The target, a STAS/SEC14 domain-containing protein from Bacteroidota: MVKAFYKDEYATIELDESIPCIKLTLNGVPRYSEHYNFVQMKRLELMRQEIRNYPKLHMLTDSRTAGPVLDEDVAYFRGHVMPEMEKAGVRYLAIVMPSSKFTQLTIREMIDEATIMKVQFFDSIRDARHWLRKMTLL

The starting binder, a nanobody: QLQLVESGGGLVQAGGSLRLSCTASGSTSSMGWFRQGPGKEREFVAYIFRLRGSTYYADSVKGRFTISRDNAKNTLYLQMNSLKSEDTAVYYCAAFTRGGGAIEVWGKGTRVTVSS

Computed backbone of the complex, before any changes:
């Protein structure tokens, strides 16, 4: 089977060639903020490696089993991860949301008003994948 | 060990106001208010980010409840105005662990009863 680029108890990072996108799957919460930061930078590492191999390459975050995001991690995502995603060429980010409304709130708080990147939230992985495939065809 | 102590609950007539307080025994990263009404599951009420001060409210309380925080006192507040019978619940303060995203501590709760 296809091996993940990175995998631990919290995060799985893999390339989905069928869309294409860099897929991050989250489970629970990170061990600590440095673990969160590492996972986000690892996703960017794969994006930077693969962007030259595809005319369009998106990102998908599957947060269906994710826990909430702390203030420090929200700040890191807004202030560092999103700018680095933009620099790396990310234009479309799909986020599949967990059922917990509280966790959804913390995830929404991570998203600054992106001037170039479009971020969209979904209740299902199928709808998120469908949306990204449409963005590939534009 | 981090502890949360709520106060300010009580009996109030519909249309009235109450102010809840929650004092934390130490620094926290995020805090929020939840509630559990009779026969219902615990639900989100209001949340405030410690660092940015951004606030978010459940739709059922928007415009009526205001969350705020006094960082010097490690105290979280919930001003509840225009109270309705459906606001009757035990109100819980919650705090997250530093560096993990889990809810570390729930308060024991303070009861709010809104009479007609």
């Amino acid at each position: 089977m296809v091996k993940a680029f990175y995998k631990d108890e919290y995060a799985t990072i893999e390339l989905d060639e069928s869309i294409p996108c860099i897929k991050l799957t989250l489970n629970g919460v990170p061990r600590y903020s440095e673990h969160y930061n590492f996972v986000q930078m690892k996703r960017l590492e794969l994006m930077r490696q693969e962007i030259r191999n595809y005319p369009k390459l998106h990102m998908l975050t599957d947060s269906r089993t994710a826990g909430p995001v702390l203030d420090e991690d929200v700040a890191y995502f807004r202030g560092h991860v999103m700018p680095e995603m933009e620099k790396a060429g990310v234009r479309y980010l799909a986020i599949v949301m967990p059922s917990s409304k509280f966790t959804q709130l913390t995830i929404r708080e991570m998203i600054d008003e992106a001037t170039i990147m479009k971020v969209q939230f979904f209740d299902s992985i199928r709808d998120a994948r469908h949306w990204l495939r449409k963005m590939t065809l534009l | 060990q981090l502890q949360l102590v709520e106060s300010g609950g009580g009996l109030v007539q519909a249309g009235g106001s109450l102010r809840l307080s929650c004092t934390a025994s130490g620094s926290t990263s995020s805090m929020g208010w939840f509630r559990q009404g009779p026969g219902k599951e615990r639900e989100f009420v209001a949340y405030i980010f410690r660092l940015r001060g951004s606030t978010y409210y459940a739709d059922s309380v928007k415009g009526r409840f205001t969350i705020s925080r006094d960082n010097a006192k490690n105290t979280l507040y919930l001003q509840m105005n225009s109270l309705k019978s459906e606001d009757t619940a035990v109100y819980y303060c919650a705090a997250f662990t530093r560096g993990g995203g889990a809810i570390e501590v729930w308060g024991k709760g303070t009861r709010v009863t809104v009479s007609s």

The site on the target combines loop residues, notably Pro68, Val69 and Leu70, with helical ones, including hydrophobic Phe102 and Leu105 and acidic Asp71, Glu72 and Glu109. Numbering runs sequentially along each chain and follows no antibody scheme. All structures and outcomes here are predictions from a structural model, plausible but unverified by measurement.

The first candidate pairs p.Arg52Phe with p.Ser54Arg. In the parent sequence, meaning the best binder so far, Arg52 lies against target Arg78 and forms a salt bridge with target Glu109, to which Ser54 hydrogen-bonds. Should both replacements be made, recognition is predicted to deteriorate. No reliable pose emerges, so the loss of the Glu109 contacts is only a possible cause.

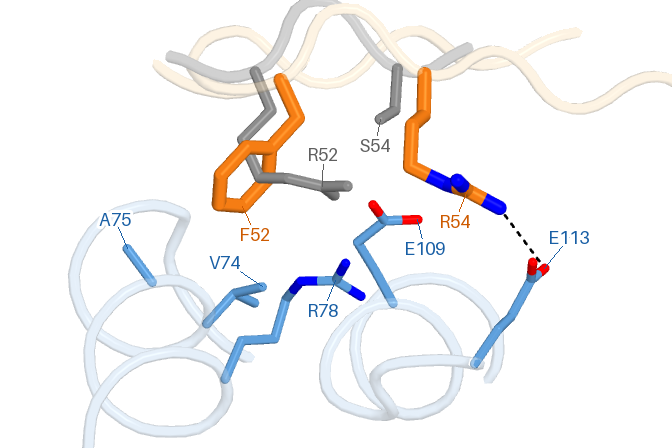
Replacements p.Arg52Phe and p.Ser54Arg, with old side chains gray, new ones orange, and target residues, including Arg78 and Glu109, blue. Throughout, dashed lines are the polar contacts of just the one model drawn; the text follows the consensus of the predictions, so the two can differ.

Next come p.Phe49Leu and p.Gly101Met. Binder Phe49 rests on target Asp71, Thr106 and Glu109, while Gly101 grazes target Val29, Pro68 and Leu70. The pair seems to hurt predicted binding severely. The model cannot place this binder with confidence, and neither replacement can be blamed individually.

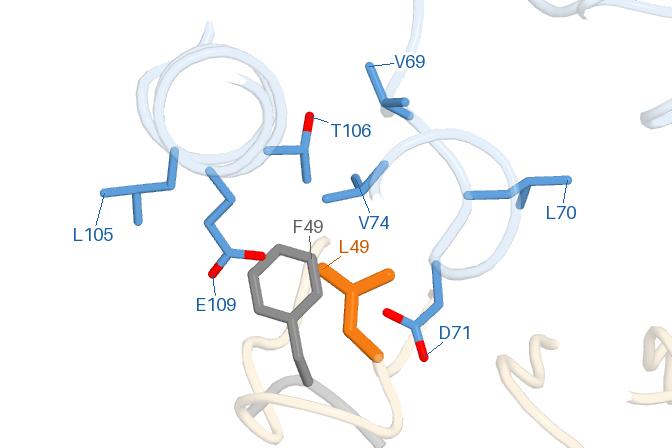
Replacement p.Phe49Leu with target Asp71, Thr106 and Glu109.

Another candidate combines p.Phe96Ile and p.Glu104Val. Binder Phe96 touches target Pro68, Leu70 and Phe102, whereas Glu104 has no stable partner. The variant's computed affinity is far higher, and it becomes the parent sequence. Ile96 retains target Pro68 and Phe102, Val104 also reaches Phe102, and binder Ser29 gains a hydrogen bond to target Asp71. Two compact, branched side chains may fit around Phe102 better than a ring and a carboxylate do.

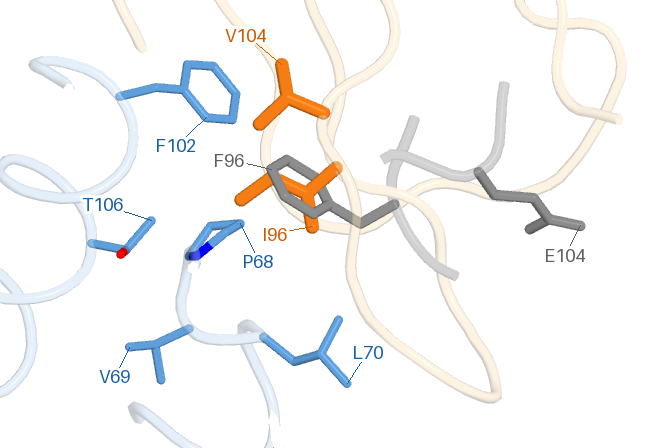
Replacements p.Phe96Ile and p.Glu104Val with target Pro68, Leu70 and Phe102.

Tried alone, p.Arg52Phe removes both the salt bridge to target Glu109 and a positive charge beside target Arg78. With this replacement, recognition is expected to continue essentially unaltered, and the parent sequence stands. Phe52 settles on target Ala75. Relief of repulsion may offset the lost attraction. This casts suspicion on p.Ser54Arg in the earlier pair, although the parent sequences differ.

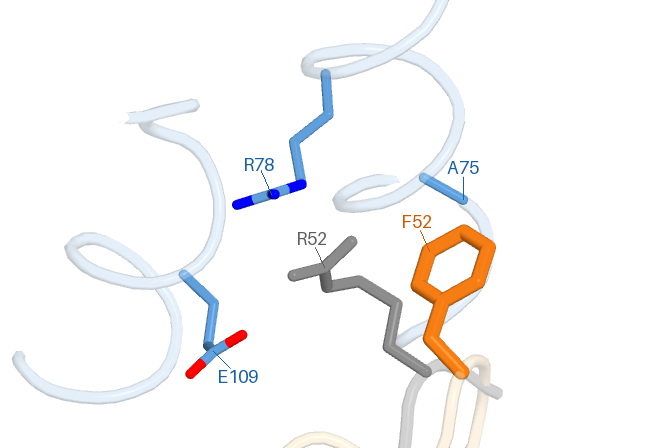
Replacement p.Arg52Phe with target Ala75, Arg78 and Glu109.

Replacements p.Ile96Trp and p.Val104Phe alter two binder residues that meet target Phe102, the first also touching Pro68. Together they appear to hurt modelled binding greatly. Both rings contact Phe102, and Trp96 spreads to target Val29 and Leu70, but binder Ser29 loses a hydrogen bond to target Asp71. The added bulk may shift the binder out of its preferred position despite the new contacts.

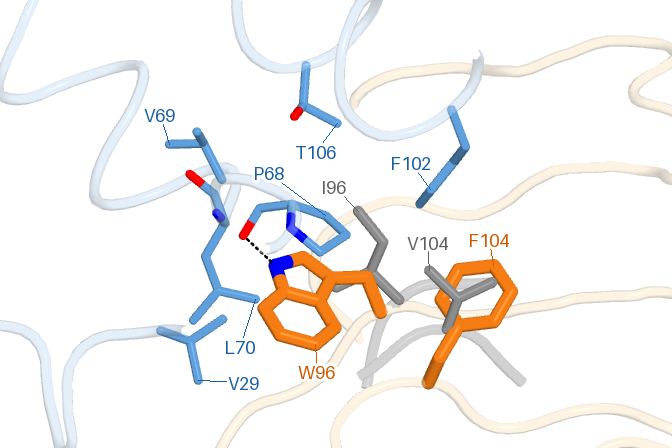
Replacements p.Ile96Trp and p.Val104Phe with target Val29, Pro68, Leu70 and Phe102.

With p.Val104Ile, a side chain lying against target Phe102 grows by one carbon. Predicted affinity is about the same as that of the parent sequence, so valine stays. Ile104 keeps that contact and adds target Pro68, suggesting that there is room for the carbon but little reward for it.

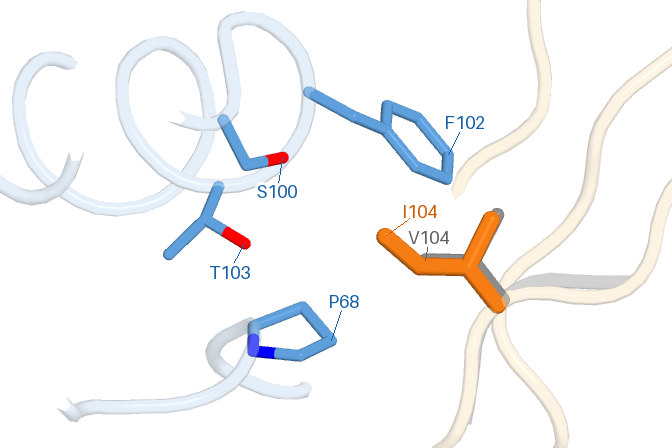
Replacement p.Val104Ile with target Pro68 and Phe102.

Replacement p.Ser29Tyr changes a serine that hydrogen-bonds to both backbone and side chain of target Asp71. Should it be made, modelled recognition will deteriorate. Tyr29 leans on target Leu70 and Asp71 without either bond, and binder Arg50 loses its backbone bond to Asp71. The new packing probably fails to repay these polar losses.

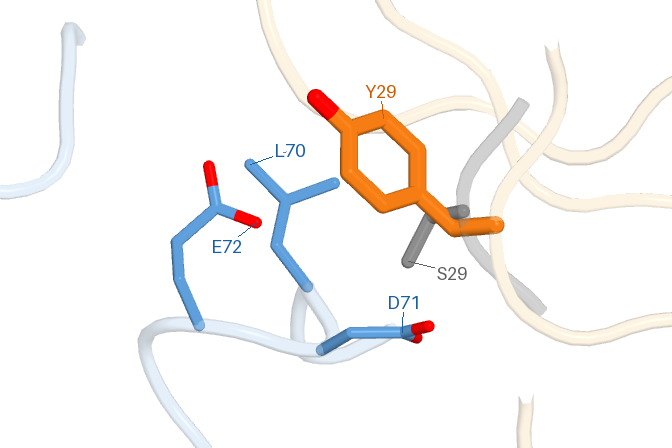
Replacement p.Ser29Tyr with target Leu70, Asp71 and Glu72.

In the nanobody framework, p.Tyr47Trp exchanges a ring that contacts target Phe102, Leu105 and Thr106. It seems to help predicted binding greatly and is carried forward. Trp47 covers Phe102 and Leu105. Binder Phe49 now reaches Leu105 too, and binder Trp106 meets Phe102 as Ile96 loses it. The broader indole plausibly seats the framework better against this hydrophobic helix face.

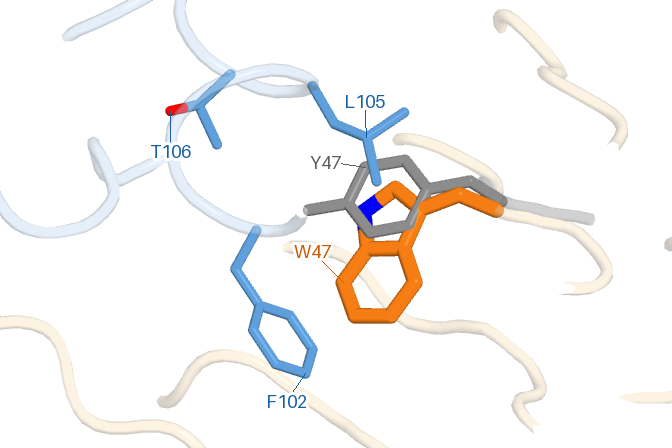
Replacement p.Tyr47Trp with target Phe102, Leu105 and Thr106.

Replacement p.Thr97Val swaps a hydroxyl for a methyl in a residue that only brushes target Leu70. Computed affinity is higher, and this candidate becomes the parent sequence. Val97 itself remains marginal, but binder Ser29 and Arg98 now touch Leu70, and Ile96 regains target Phe102. The benefit is probably indirect, perhaps through the shape of the binder's loop.

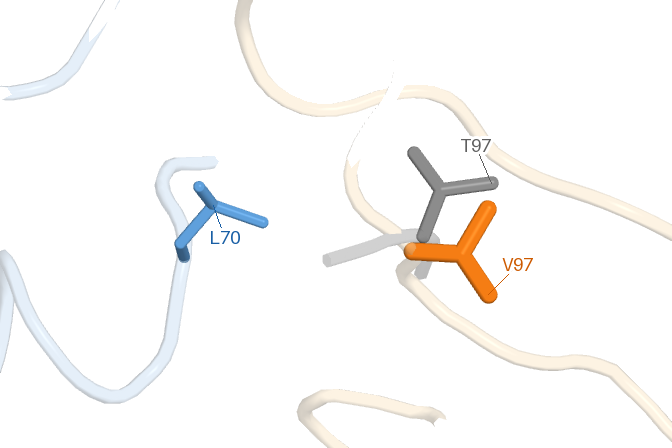
Replacement p.Thr97Val with target Leu70.

The next candidate, p.Val104Gly, removes a side chain resting on target Phe102. If it is made, recognition is expected to deteriorate sharply. Gly104 scarcely reaches the ring, and the backbone hydrogen bond between binder Gly101 and target Arg31 disappears. Valine likely supplies both hydrophobic cover and restraint for the loop.

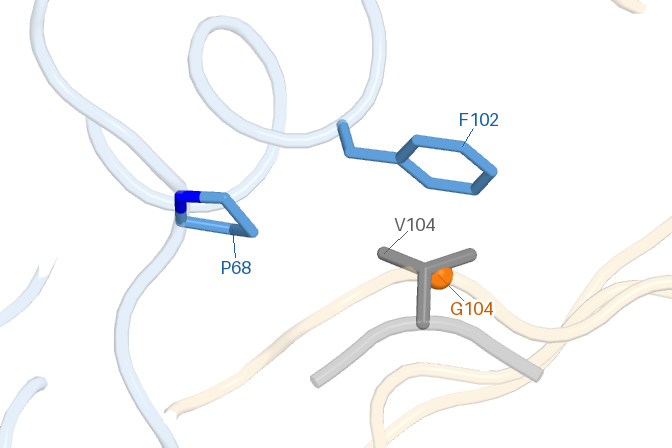
Replacement p.Val104Gly with target Pro68 and Phe102.

Replacement p.Phe49His concerns the ring that now spans target Asp71, Leu105, Thr106 and Glu109. It appears to do great harm to computed binding. No dependable pose is available to explain why, though the smaller, more polar imidazole may fill this space poorly.

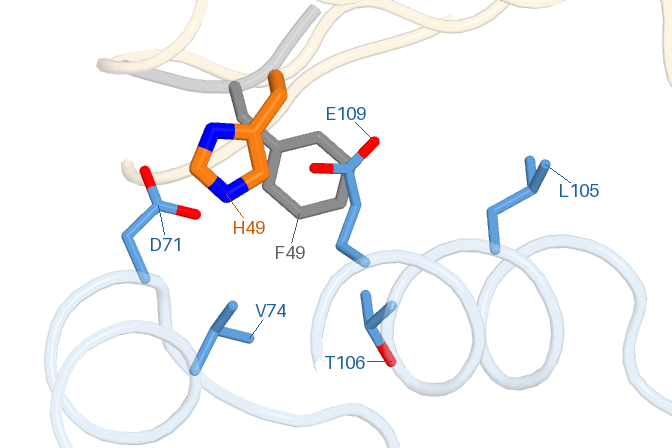
Replacement p.Phe49His with target Asp71, Leu105, Thr106 and Glu109.

Nearby, p.Leu51Phe changes a residue that lies against target Asp71 and hydrogen-bonds to it through the binder backbone. The variant's predicted affinity is far lower than that of the parent sequence. Phe51 leaves Asp71 for target Ala75, binder Phe34 and Phe44 lose target Lys101, and Trp47 loses target Leu105. Accommodating the ring may tilt the framework away from the target.

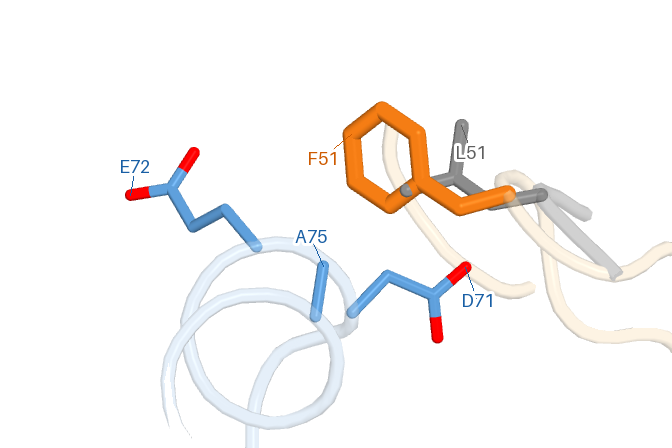
Replacement p.Leu51Phe with target Asp71, Glu72 and Ala75.

Replacement p.Ser29Asp alters the serine that now touches target Leu70 and bonds to the backbone of Asp71. Should it be made, modelled recognition will continue much as before, and serine is retained. Asp29 preserves both interactions, although its charge lies close to that of Asp71. Set beside the tyrosine result, this suggests that small size and hydrogen bonding matter more here than charge.

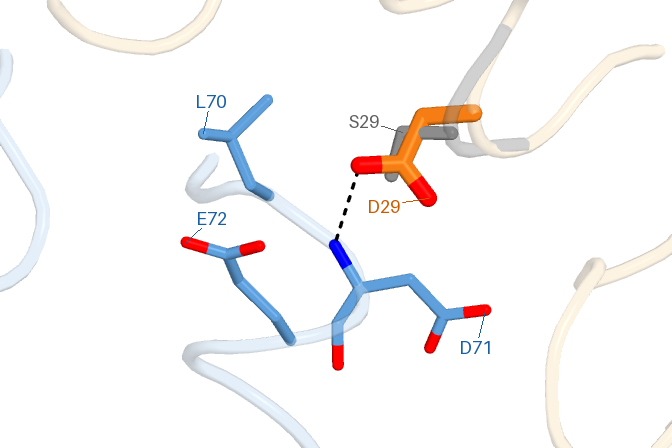
Replacement p.Ser29Asp with target Leu70, Asp71 and Glu72.

With p.Phe49Arg, a cation replaces the ring touching target Leu105, Thr106 and the acidic Asp71 and Glu109. The change seems to hurt predicted binding severely, and the binder's placement becomes uncertain. As with histidine, the likely reading is that this position needs nonpolar packing despite its charged neighbours.

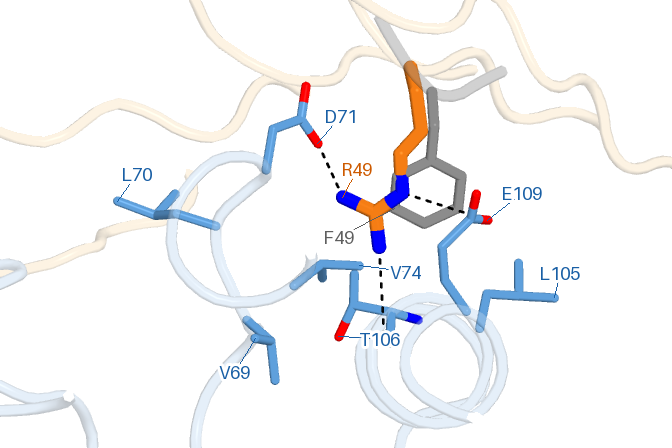
Replacement p.Phe49Arg with target Asp71, Leu105, Thr106 and Glu109.

A further candidate joins p.Arg50Lys and p.Ile96Thr. Binder Arg50 bonds through its backbone to target Asp71, and Ile96 sits against target Pro68 and Phe102. Computed affinity is far lower. Lys50 keeps the backbone bond, while Thr96 touches only target Leu70, and binder Phe34 and Phe44 lose target Lys101. Lost hydrophobic packing at position 96 is a plausible cause, but the lysine may contribute.

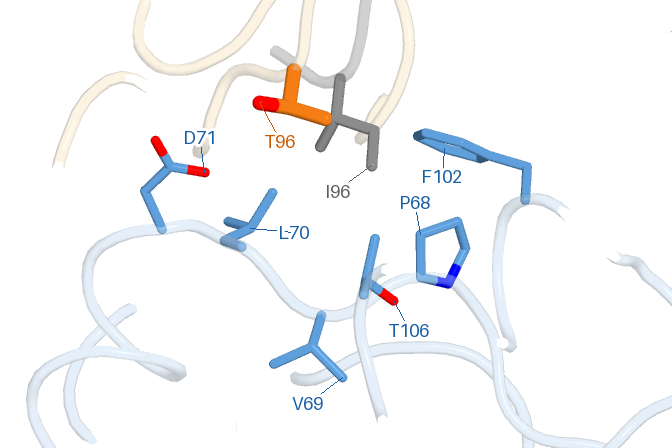
Replacement p.Ile96Thr with target Pro68, Leu70 and Phe102.

The best design of the series carries p.Tyr47Trp, p.Phe96Ile, p.Thr97Val and p.Glu104Val. Its interface is modelled with confidence, and it is predicted to bind far better than the starting nanobody.

Its sequence: QLQLVESGGGLVQAGGSLRLSCTASGSTSSMGWFRQGPGKEREFVAWIFRLRGSTYYADSVKGRFTISRDNAKNTLYLQMNSLKSEDTAVYYCAAIVRGGGAIVVWGKGTRVTVSS

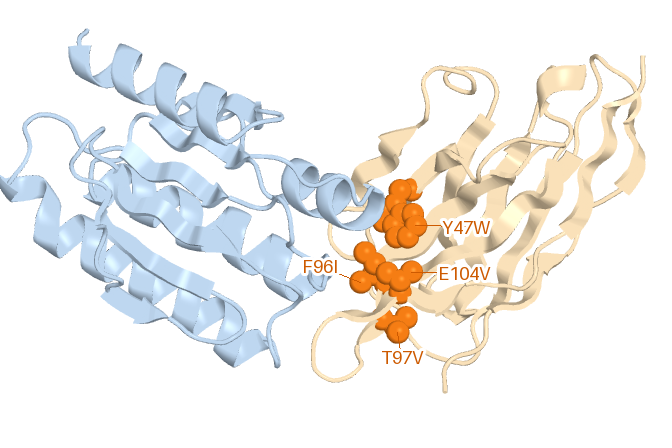
The whole final complex, with the target pale blue, the binder pale orange, and side chains that differ from the start as orange spheres.

The predictions favor a binder that gives target Phe102 and Leu105 a fitted hydrophobic cover: tryptophan at binder position 47, phenylalanine at 49, isoleucine at 96, and valine or isoleucine at 104, supported by valine at 97. Around target Asp71, they favor a small hydrogen-bonding residue at binder position 29 and leucine at 51. Binder Ser54 and Tyr56 supply hydrogen bonds to target Glu109, while the salt bridge from Arg52 appears dispensable. The predictions weigh against polar or charged side chains at 49, aromatic rings at 29 or 51, paired large aromatics at 96 and 104, and glycine at 104.